The target is Coenzyme PQQ synthesis D from Desulfocurvibacter africanus.

Target sequence: MRLSKRNTVTHPQLSRKEALAYKPVISREVMTERTEAGLVRILYPIAIKPWLAGLAKRLSLKDQKSMLRTLELDAMGSTVWDWLDGHNTVHGLATKLAEHYGLHEREAEVSMSAFLRELGRRGIIGLAR

Starting nanobody, numbered sequentially along its chain: QVQLVESGGGPVEAGGSLRLSCAASGRTFSSYDFAWFRQAPGKEREFLSVLLSSGGPTSIADSVKGRFTMSRDPAKITVYLQMNGLKPEDTAVYYCAARPATFGLRLYHPDAYDDWGQGTQVTVSS

Structure prediction before any mutation:
Amino acid sequence: MRLSKRNTVTHPQLSRKEALAYKPVISREVMTERTEAGLVRILYPIAIKPWLAGLAKRLSLKDQKSMLRTLELDAMGSTVWDWLDGHNTVHGLATKLAEHYGLHEREAEVSMSAFLRELGRRGIIGLAR
Amino acid sequence: QVQLVESGGGPVEAGGSLRLSCAASGRTFSSYDFAWFRQAPGKEREFLSVLLSSGGPTSIADSVKGRFTMSRDPAKITVYLQMNGLKPEDTAVYYCAARPATFGLRLYHPDAYDDWGQGTQVTVSS
């Protein structure tokens, strides 16, 4: 892969125990709204592609550093979203998911971690200690 | 990421049939959900069908229910969209899309999918 190649795609792998202890925090740059059905719709920024940024400059559209994209959650995702208060660990969220939906604990851990990873790679959440 | 290549599009007369194929690359076939979307000129991308990595029931949009069927062949690492009873309003570019299997995201919203094919044109004449 890259750009400071020695480090670009090589992140230290957290142990499962270490990863479960982090606390997801919703990014300040994210806005949310609810659909008519009560589902969460997330508006979040992404980087503008370089050719679009060049076009925006030529059209004097200053401050167009990012674009907003929309991501809509389903019922389970919307429920989990309401639990992301910066105080629940990944483990705690997985336990709540398992209790709420009657899932096996290990399956809830895997599922919660995957969901949070999808939000994290979009910059919608970060992880705090 | 998954590389996706659609094929099987082309011109067809109303009432006809086509089978679209989406060849996926890599060992991730079993860990991904696959979907078909289409985009007609001047319109937003429309969800058609999704096939979950779990092998669960195929979801399909009401607009094509009874006419379109999605399936897969794990041996060929390929998903299919069988389109029967085609109408001029089915004219569009058809896209295959893939995402890592997970809960929480609406499956019929394009933003839930990270990997997209280049699309294949289907043109249905009267």

All structures and binding effects described here are predicted by computation, not measured in a laboratory.

Problem. The binder's Phe103, in CDR3, rests against target Met76, Val80, Leu97, Ser111 and Phe115. What would you expect F103Y to do to predicted binding, if anything?

Solution. Probably weaken it greatly, so the starting design remains the baseline. The mutant cannot be placed reliably on the target. Tyrosine adds only a hydroxyl, which may be hard to accommodate in this largely nonpolar pocket.

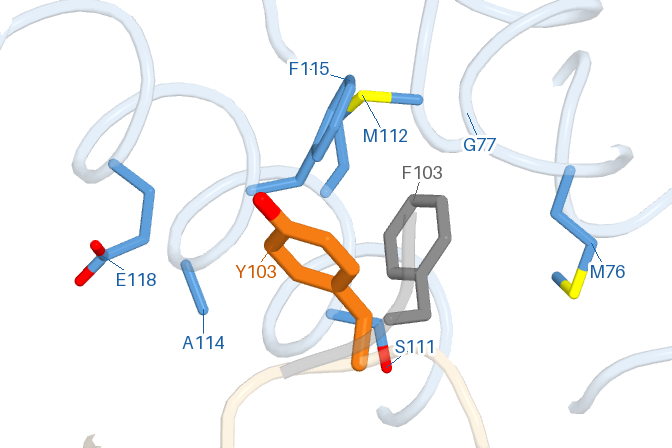
F103Y overlaid on the baseline pose near target Met76, Ser111 and Phe115, with the old side chain gray, the new one orange and target residues blue. The close-ups each come from a single predicted structure, whose polar contacts are dashed; the description keeps to bonds found in a majority of the models.

Problem. In CDR3, binder Leu105 touches target Leu71 and Phe115. Binder Asp111 forms a salt bridge with target Arg69, touches Thr70 and hydrogen-bonds through its backbone to Arg122. Statement: L105R+D111E would impair predicted recognition. True?

Solution. True, and severely, so the baseline stands. No dependable binding arrangement emerges. Arginine would bring charge to a hydrophobic patch, and glutamate's extra length could misplace the acid, but the two effects cannot be separated.

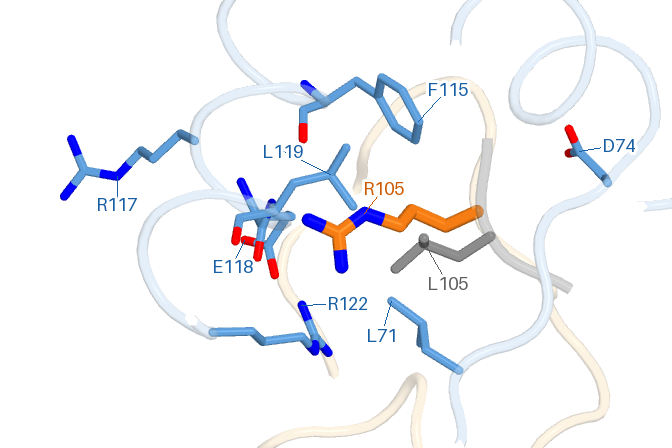
L105R overlaid on the baseline pose near target Leu71, Phe115 and Leu119.

Problem. The binder's Asp114, in CDR3, forms salt bridges with target Arg121 and Arg122 while lying near the like-charged Glu118. Rank D114W against the baseline: which is predicted to bind more strongly?

Solution. The baseline, which is kept. The mutant's position on the target is uncertain. Tryptophan cannot form salt bridges, and losing them probably costs more than escaping Glu118's repulsion gains.

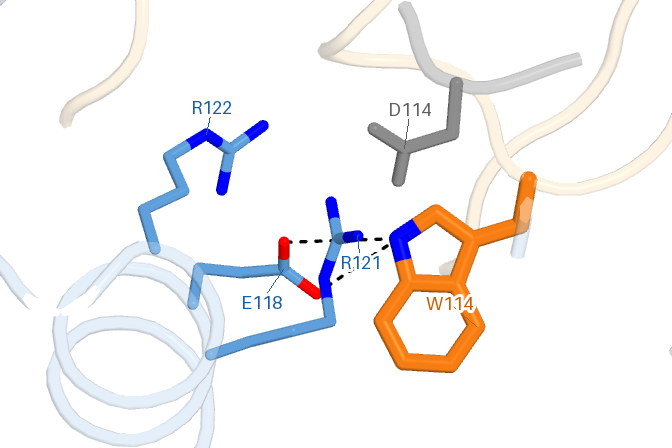
D114W with target Glu118, Arg121 and Arg122.

Problem. Binder Phe103 occupies the pocket by target Met76 and Phe115, and binder Asp111 pairs with target Arg69. Where does F103S+D111P land relative to the baseline in predicted binding?

Solution. Far below it, with no trustworthy model of the complex, and both substitutions are dropped. Serine gives up the ring's packing, while proline removes a charge and constrains the backbone. Either or both could be responsible.

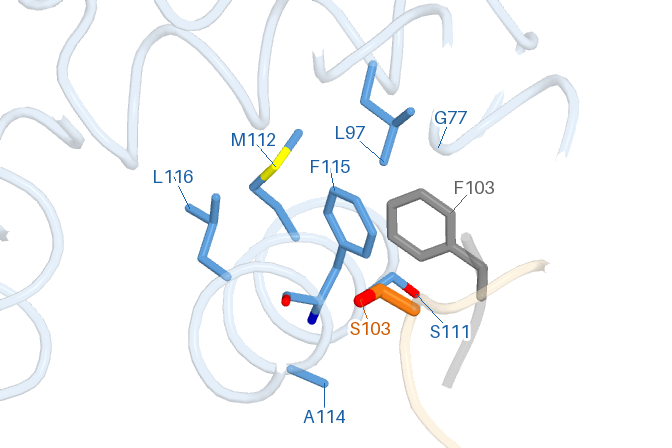
F103S overlaid on the baseline pose near target Leu97, Ser111 and Phe115.

Problem. Binder Asp111 contacts target Arg69, Thr70 and Arg122. Identify the impact of D111L alone on predicted binding strength.

Solution. Predicted strength falls sharply, and the baseline is unchanged. The mutant finds no convincing placement. Leucine branches like aspartate but is nonpolar, which suggests that this site beside an arginine depends on the carboxylate.

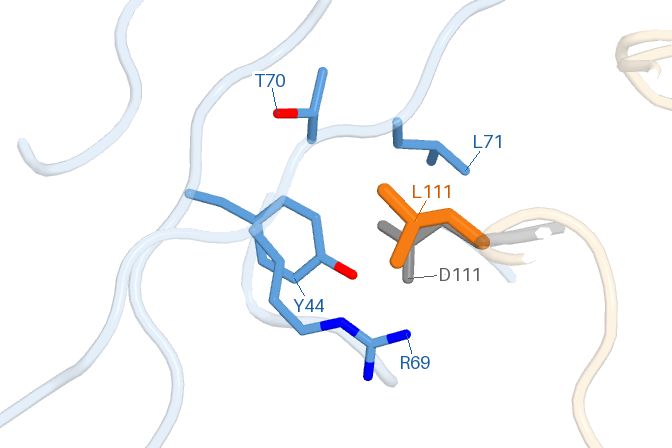
D111L overlaid on the baseline pose near target Arg69, Thr70 and Leu71.

Problem. The binder's Arg106, in CDR3, lies against target Leu39, Glu72, Leu73 and Asp74, holding Glu72 by a salt bridge and a hydrogen bond between backbones. Binder Asp111 pairs with target Arg69. How would you expect R106I+D111L to affect binding?

Solution. It is predicted to weaken binding greatly and is discarded. How the mutant would sit is unresolved. Both salt bridges become impossible, but D111L is already very damaging alone, so little can be concluded about isoleucine.

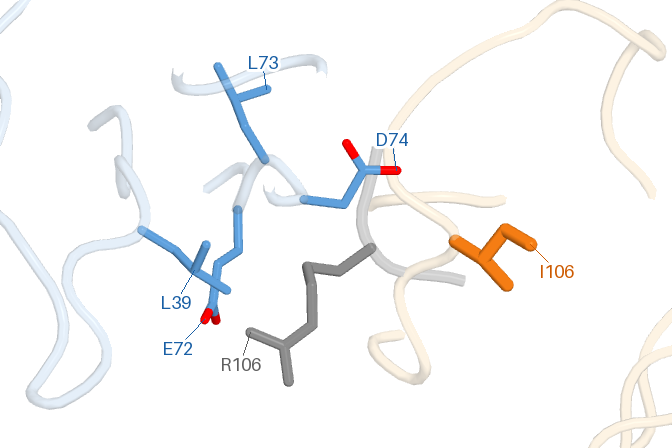
R106I overlaid on the baseline pose near target Leu39, Glu72 and Asp74.

Problem. Binder Leu105 touches Leu71 on a target strand and Phe115 on a target helix. Statement: L105F would impair predicted recognition. True?

Solution. Not true; predicted recognition improves, and this mutant becomes the baseline. Phe105 keeps both contacts and also reaches target Leu73, Glu118 and Leu119. Elsewhere, binder Thr102 now touches target Ala114, while binder Gly104 loses one of its hydrogen bonds to target Asp74. The larger ring probably fills the hydrophobic space between strand and helix more completely.

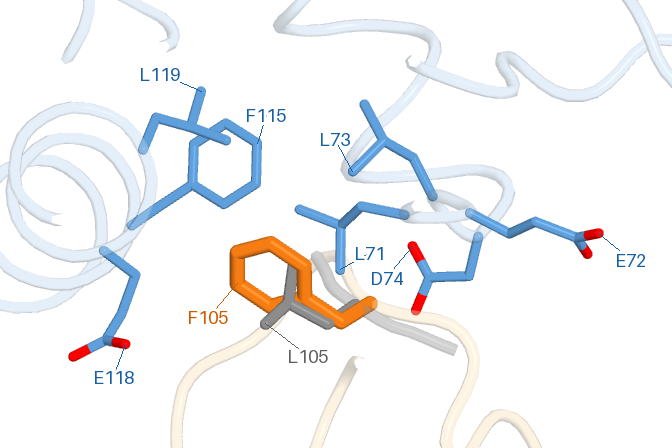
L105F with target Leu71, Leu73, Phe115, Glu118 and Leu119.

Problem. In the new baseline, binder Phe103 still contacts target Met76, Val80, Leu97, Ser111 and Phe115. Rank F103P against it: which is predicted to bind more strongly?

Solution. The baseline, by a wide margin, so it stays. Pro103 touches only target Ser111, and the binder shifts: its Arg106 leaves target Leu73 and its His109 leaves target Glu72. In this version of the loop, proline apparently offers nothing to offset the lost packing.

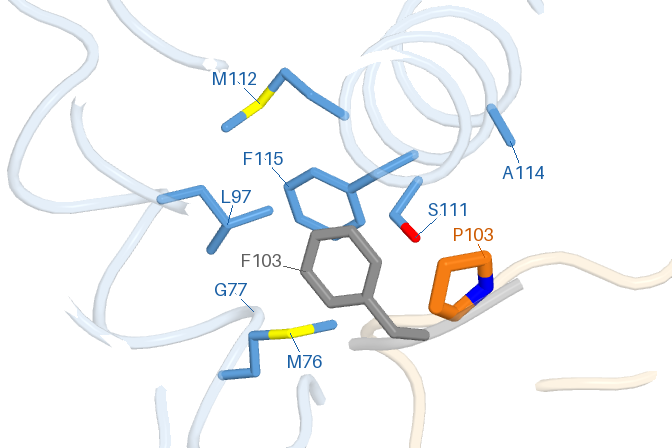
F103P with target Met76, Leu97, Ser111 and Phe115.

Problem. The binder's Thr102, in CDR3, rests on Ala114 of a target helix. Where does T102D land relative to the baseline in predicted binding?

Solution. Far below it, and it is not retained. The modelled complex is unreliable. A carboxylate is probably a poor partner for alanine's methyl group, and nearby target Glu118 may repel it.

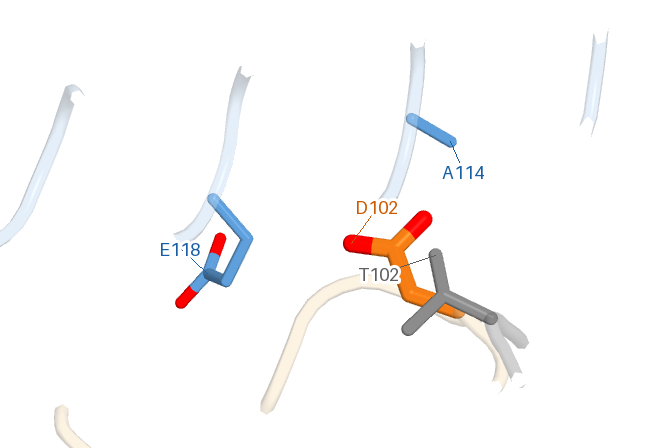
T102D with target Ala114 and Glu118.

Problem. Starting again from binder Thr102 against target Ala114, identify the impact of T102F on predicted binding strength.

Solution. Predicted strength drops steeply, leaving the baseline in place. No clear binding mode appears. Phenylalanine is nonpolar like its would-be partner, but may be too bulky for a position so close to the helix.

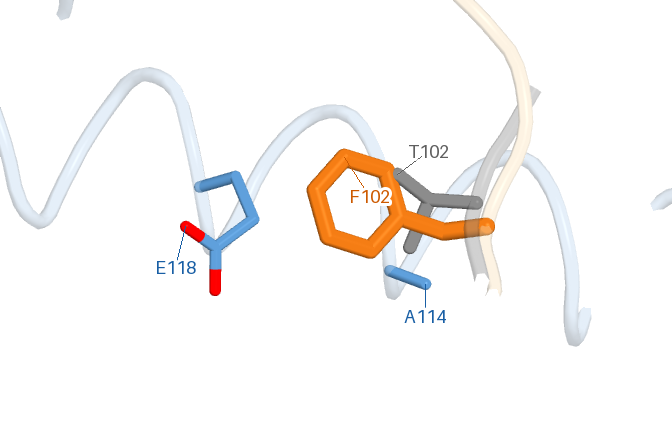
T102F with target Ala114 and Glu118.

Problem. Binder Phe103 sits in the pocket lined by target Met76, Val80, Leu97, Ser111 and Phe115. What would you expect F103L to do to predicted binding?

Solution. Probably weaken it greatly, so Phe103 is kept. The mutant's placement is doubtful. Hydrophobicity alone seems insufficient here; branched leucine may reproduce neither the ring's fit nor the loop shape that goes with it.

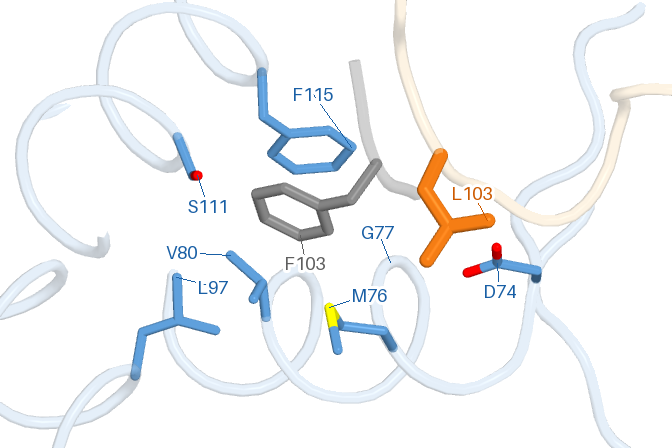
F103L overlaid on the baseline pose near target Met76, Val80, Leu97 and Phe115.

Problem. Binder Thr102 touches target Ala114, while binder Arg106 pairs with target Glu72 and lies against Leu39, Leu73 and Asp74. Statement: T102N+R106L would impair predicted recognition. True?

Solution. True, and markedly; neither substitution carries forward. No credible arrangement is found. Asparagine lacks threonine's methyl group, and leucine removes a positive charge beside two target acids. Both are plausible costs, but neither is tested alone.

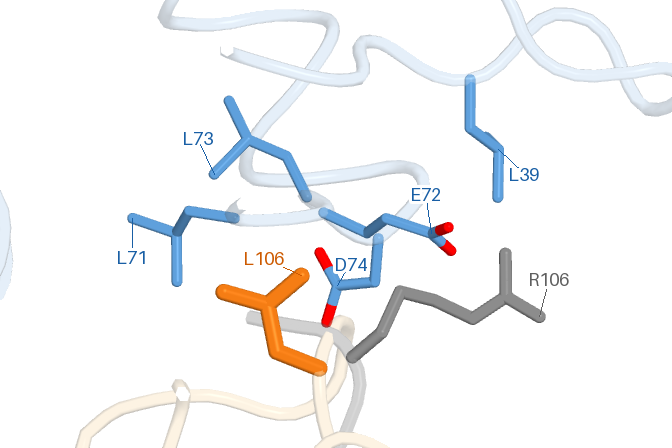
R106L overlaid on the baseline pose near target Leu39, Glu72 and Asp74.

Problem. Binder Phe105 nestles among target Leu71, Leu73, Phe115, Glu118 and Leu119. Rank F105Y against the baseline: which is predicted to bind more strongly?

Solution. The baseline is far ahead and remains. The mutant cannot be positioned with confidence. Its added hydroxyl would probably be crowded among nonpolar side chains or buried without a good hydrogen-bond partner.

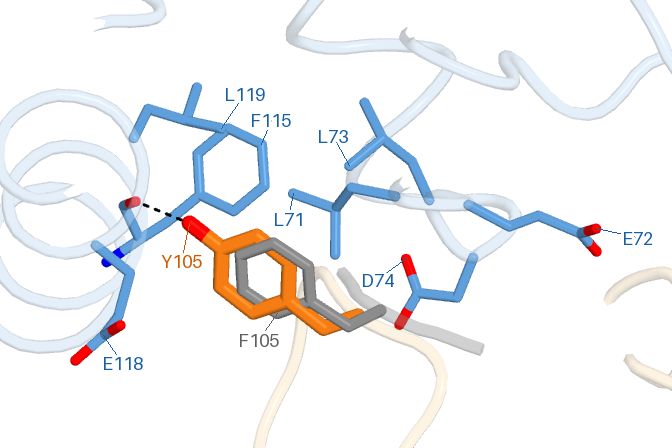
F105Y with target Leu71, Leu73, Phe115 and Leu119.

Problem. The binder's Ala112, in CDR3, only grazes target Leu71 and Arg122. Where does A112L land relative to the baseline in predicted binding?

Solution. Above it, making this the new baseline, with both L105F and A112L. Leu112 settles against target Leu71, and its backbone hydrogen-bonds to target Arg122. The longer side chain probably closes a gap that alanine leaves, extending the hydrophobic contact around Leu71.

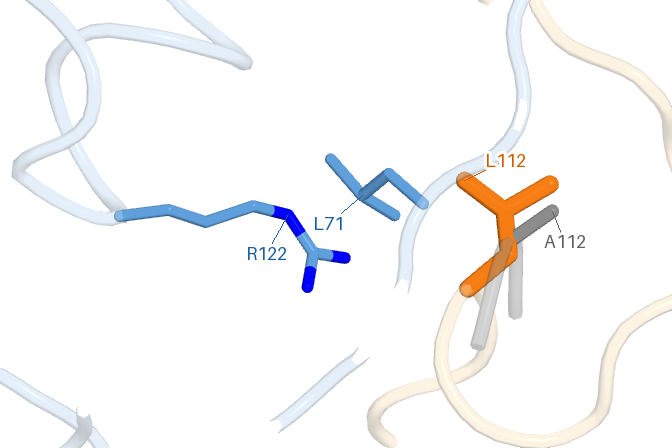
A112L with target Leu71 and Arg122.

Problem. In this baseline, binder Asp111 touches target Arg69 without a salt bridge, and its backbone hydrogen-bonds to target Arg122. Identify the impact of D111L on predicted binding strength now.

Solution. Predicted strength again falls sharply, with no reliable placement, so Asp111 stays. Even without a direct salt bridge, a negative, polar side chain seems to suit this arginine-flanked site much better than leucine.

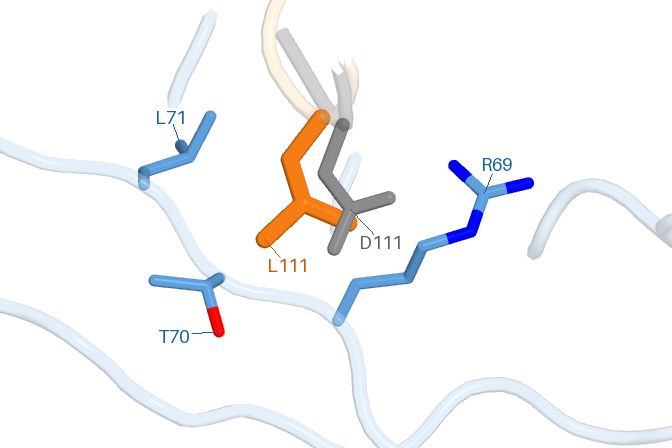
D111L overlaid on the baseline pose near target Arg69, Thr70 and Leu71.

Problem. Binder Thr102 touches target Ala114, and binder Phe103 contacts target Met76, Val80, Leu97, Ser111 and Phe115. What would you expect T102V+F103P to do to predicted binding?

Solution. Probably strengthen it, and both substitutions are adopted. Val102 keeps the contact with target Ala114, Pro103 touches only target Met76, and binder Arg106 loses its salt bridge to target Glu72. These contacts do not explain the gain. Valine is a nonpolar match for threonine's shape, and with proline it may hold the loop in a favorable conformation. F103P alone was predicted to be very harmful, but that baseline also lacked Leu112, so neither substitution can take the credit individually.

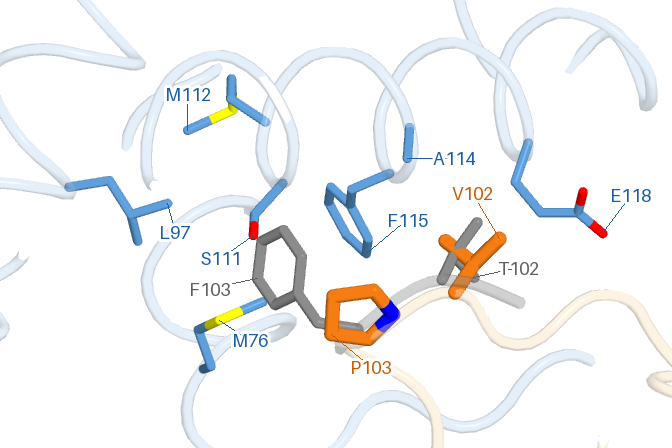
T102V+F103P with target Met76, Ser111, Ala114 and Phe115.

The best design overall carries T102V+F103P+L105F+A112L. It has a confidently modelled interface and is predicted to bind far better than the starting nanobody.

Final sequence: QVQLVESGGGPVEAGGSLRLSCAASGRTFSSYDFAWFRQAPGKEREFLSVLLSSGGPTSIADSVKGRFTMSRDPAKITVYLQMNGLKPEDTAVYYCAARPAVPGFRLYHPDLYDDWGQGTQVTVSS

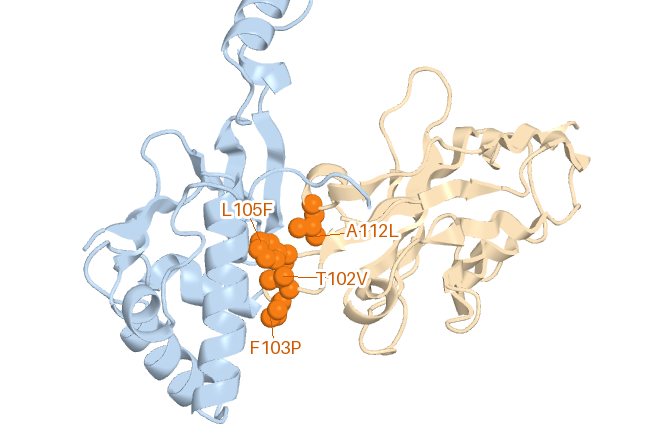
The whole final complex, with the target pale blue, the binder pale orange and side chains that differ from the start shown as orange spheres.

The predictions favor a CDR3 with a closely fitted hydrophobic center. Binder position 105 does best with phenylalanine, set among target Leu71, Leu73, Phe115 and Leu119, and position 112 with leucine against Leu71. At 102, they favor a small branched residue, threonine or valine, against target Ala114. At 103, phenylalanine beats every single replacement tried, and proline is favored only in the company of Val102 and Leu112.

Around that center, the models favor keeping the polar contacts. Binder Asp111 pairs with target Arg69 in the final design, and binder Asp114 with target Arg121 and Arg122. Binder Gly104 and Arg106 form backbone hydrogen bonds with target Asp74 and Glu72, respectively, while binder His109 rests on target Thr70 and Glu72. Arg106 is replaced only in double mutants, so the need for its charge remains uncertain.

The predictions argue against tyrosine at binder position 103 or 105, leucine at 103, an acid or a large ring at 102, and hydrophobic replacements for the aspartates at 111 and 114.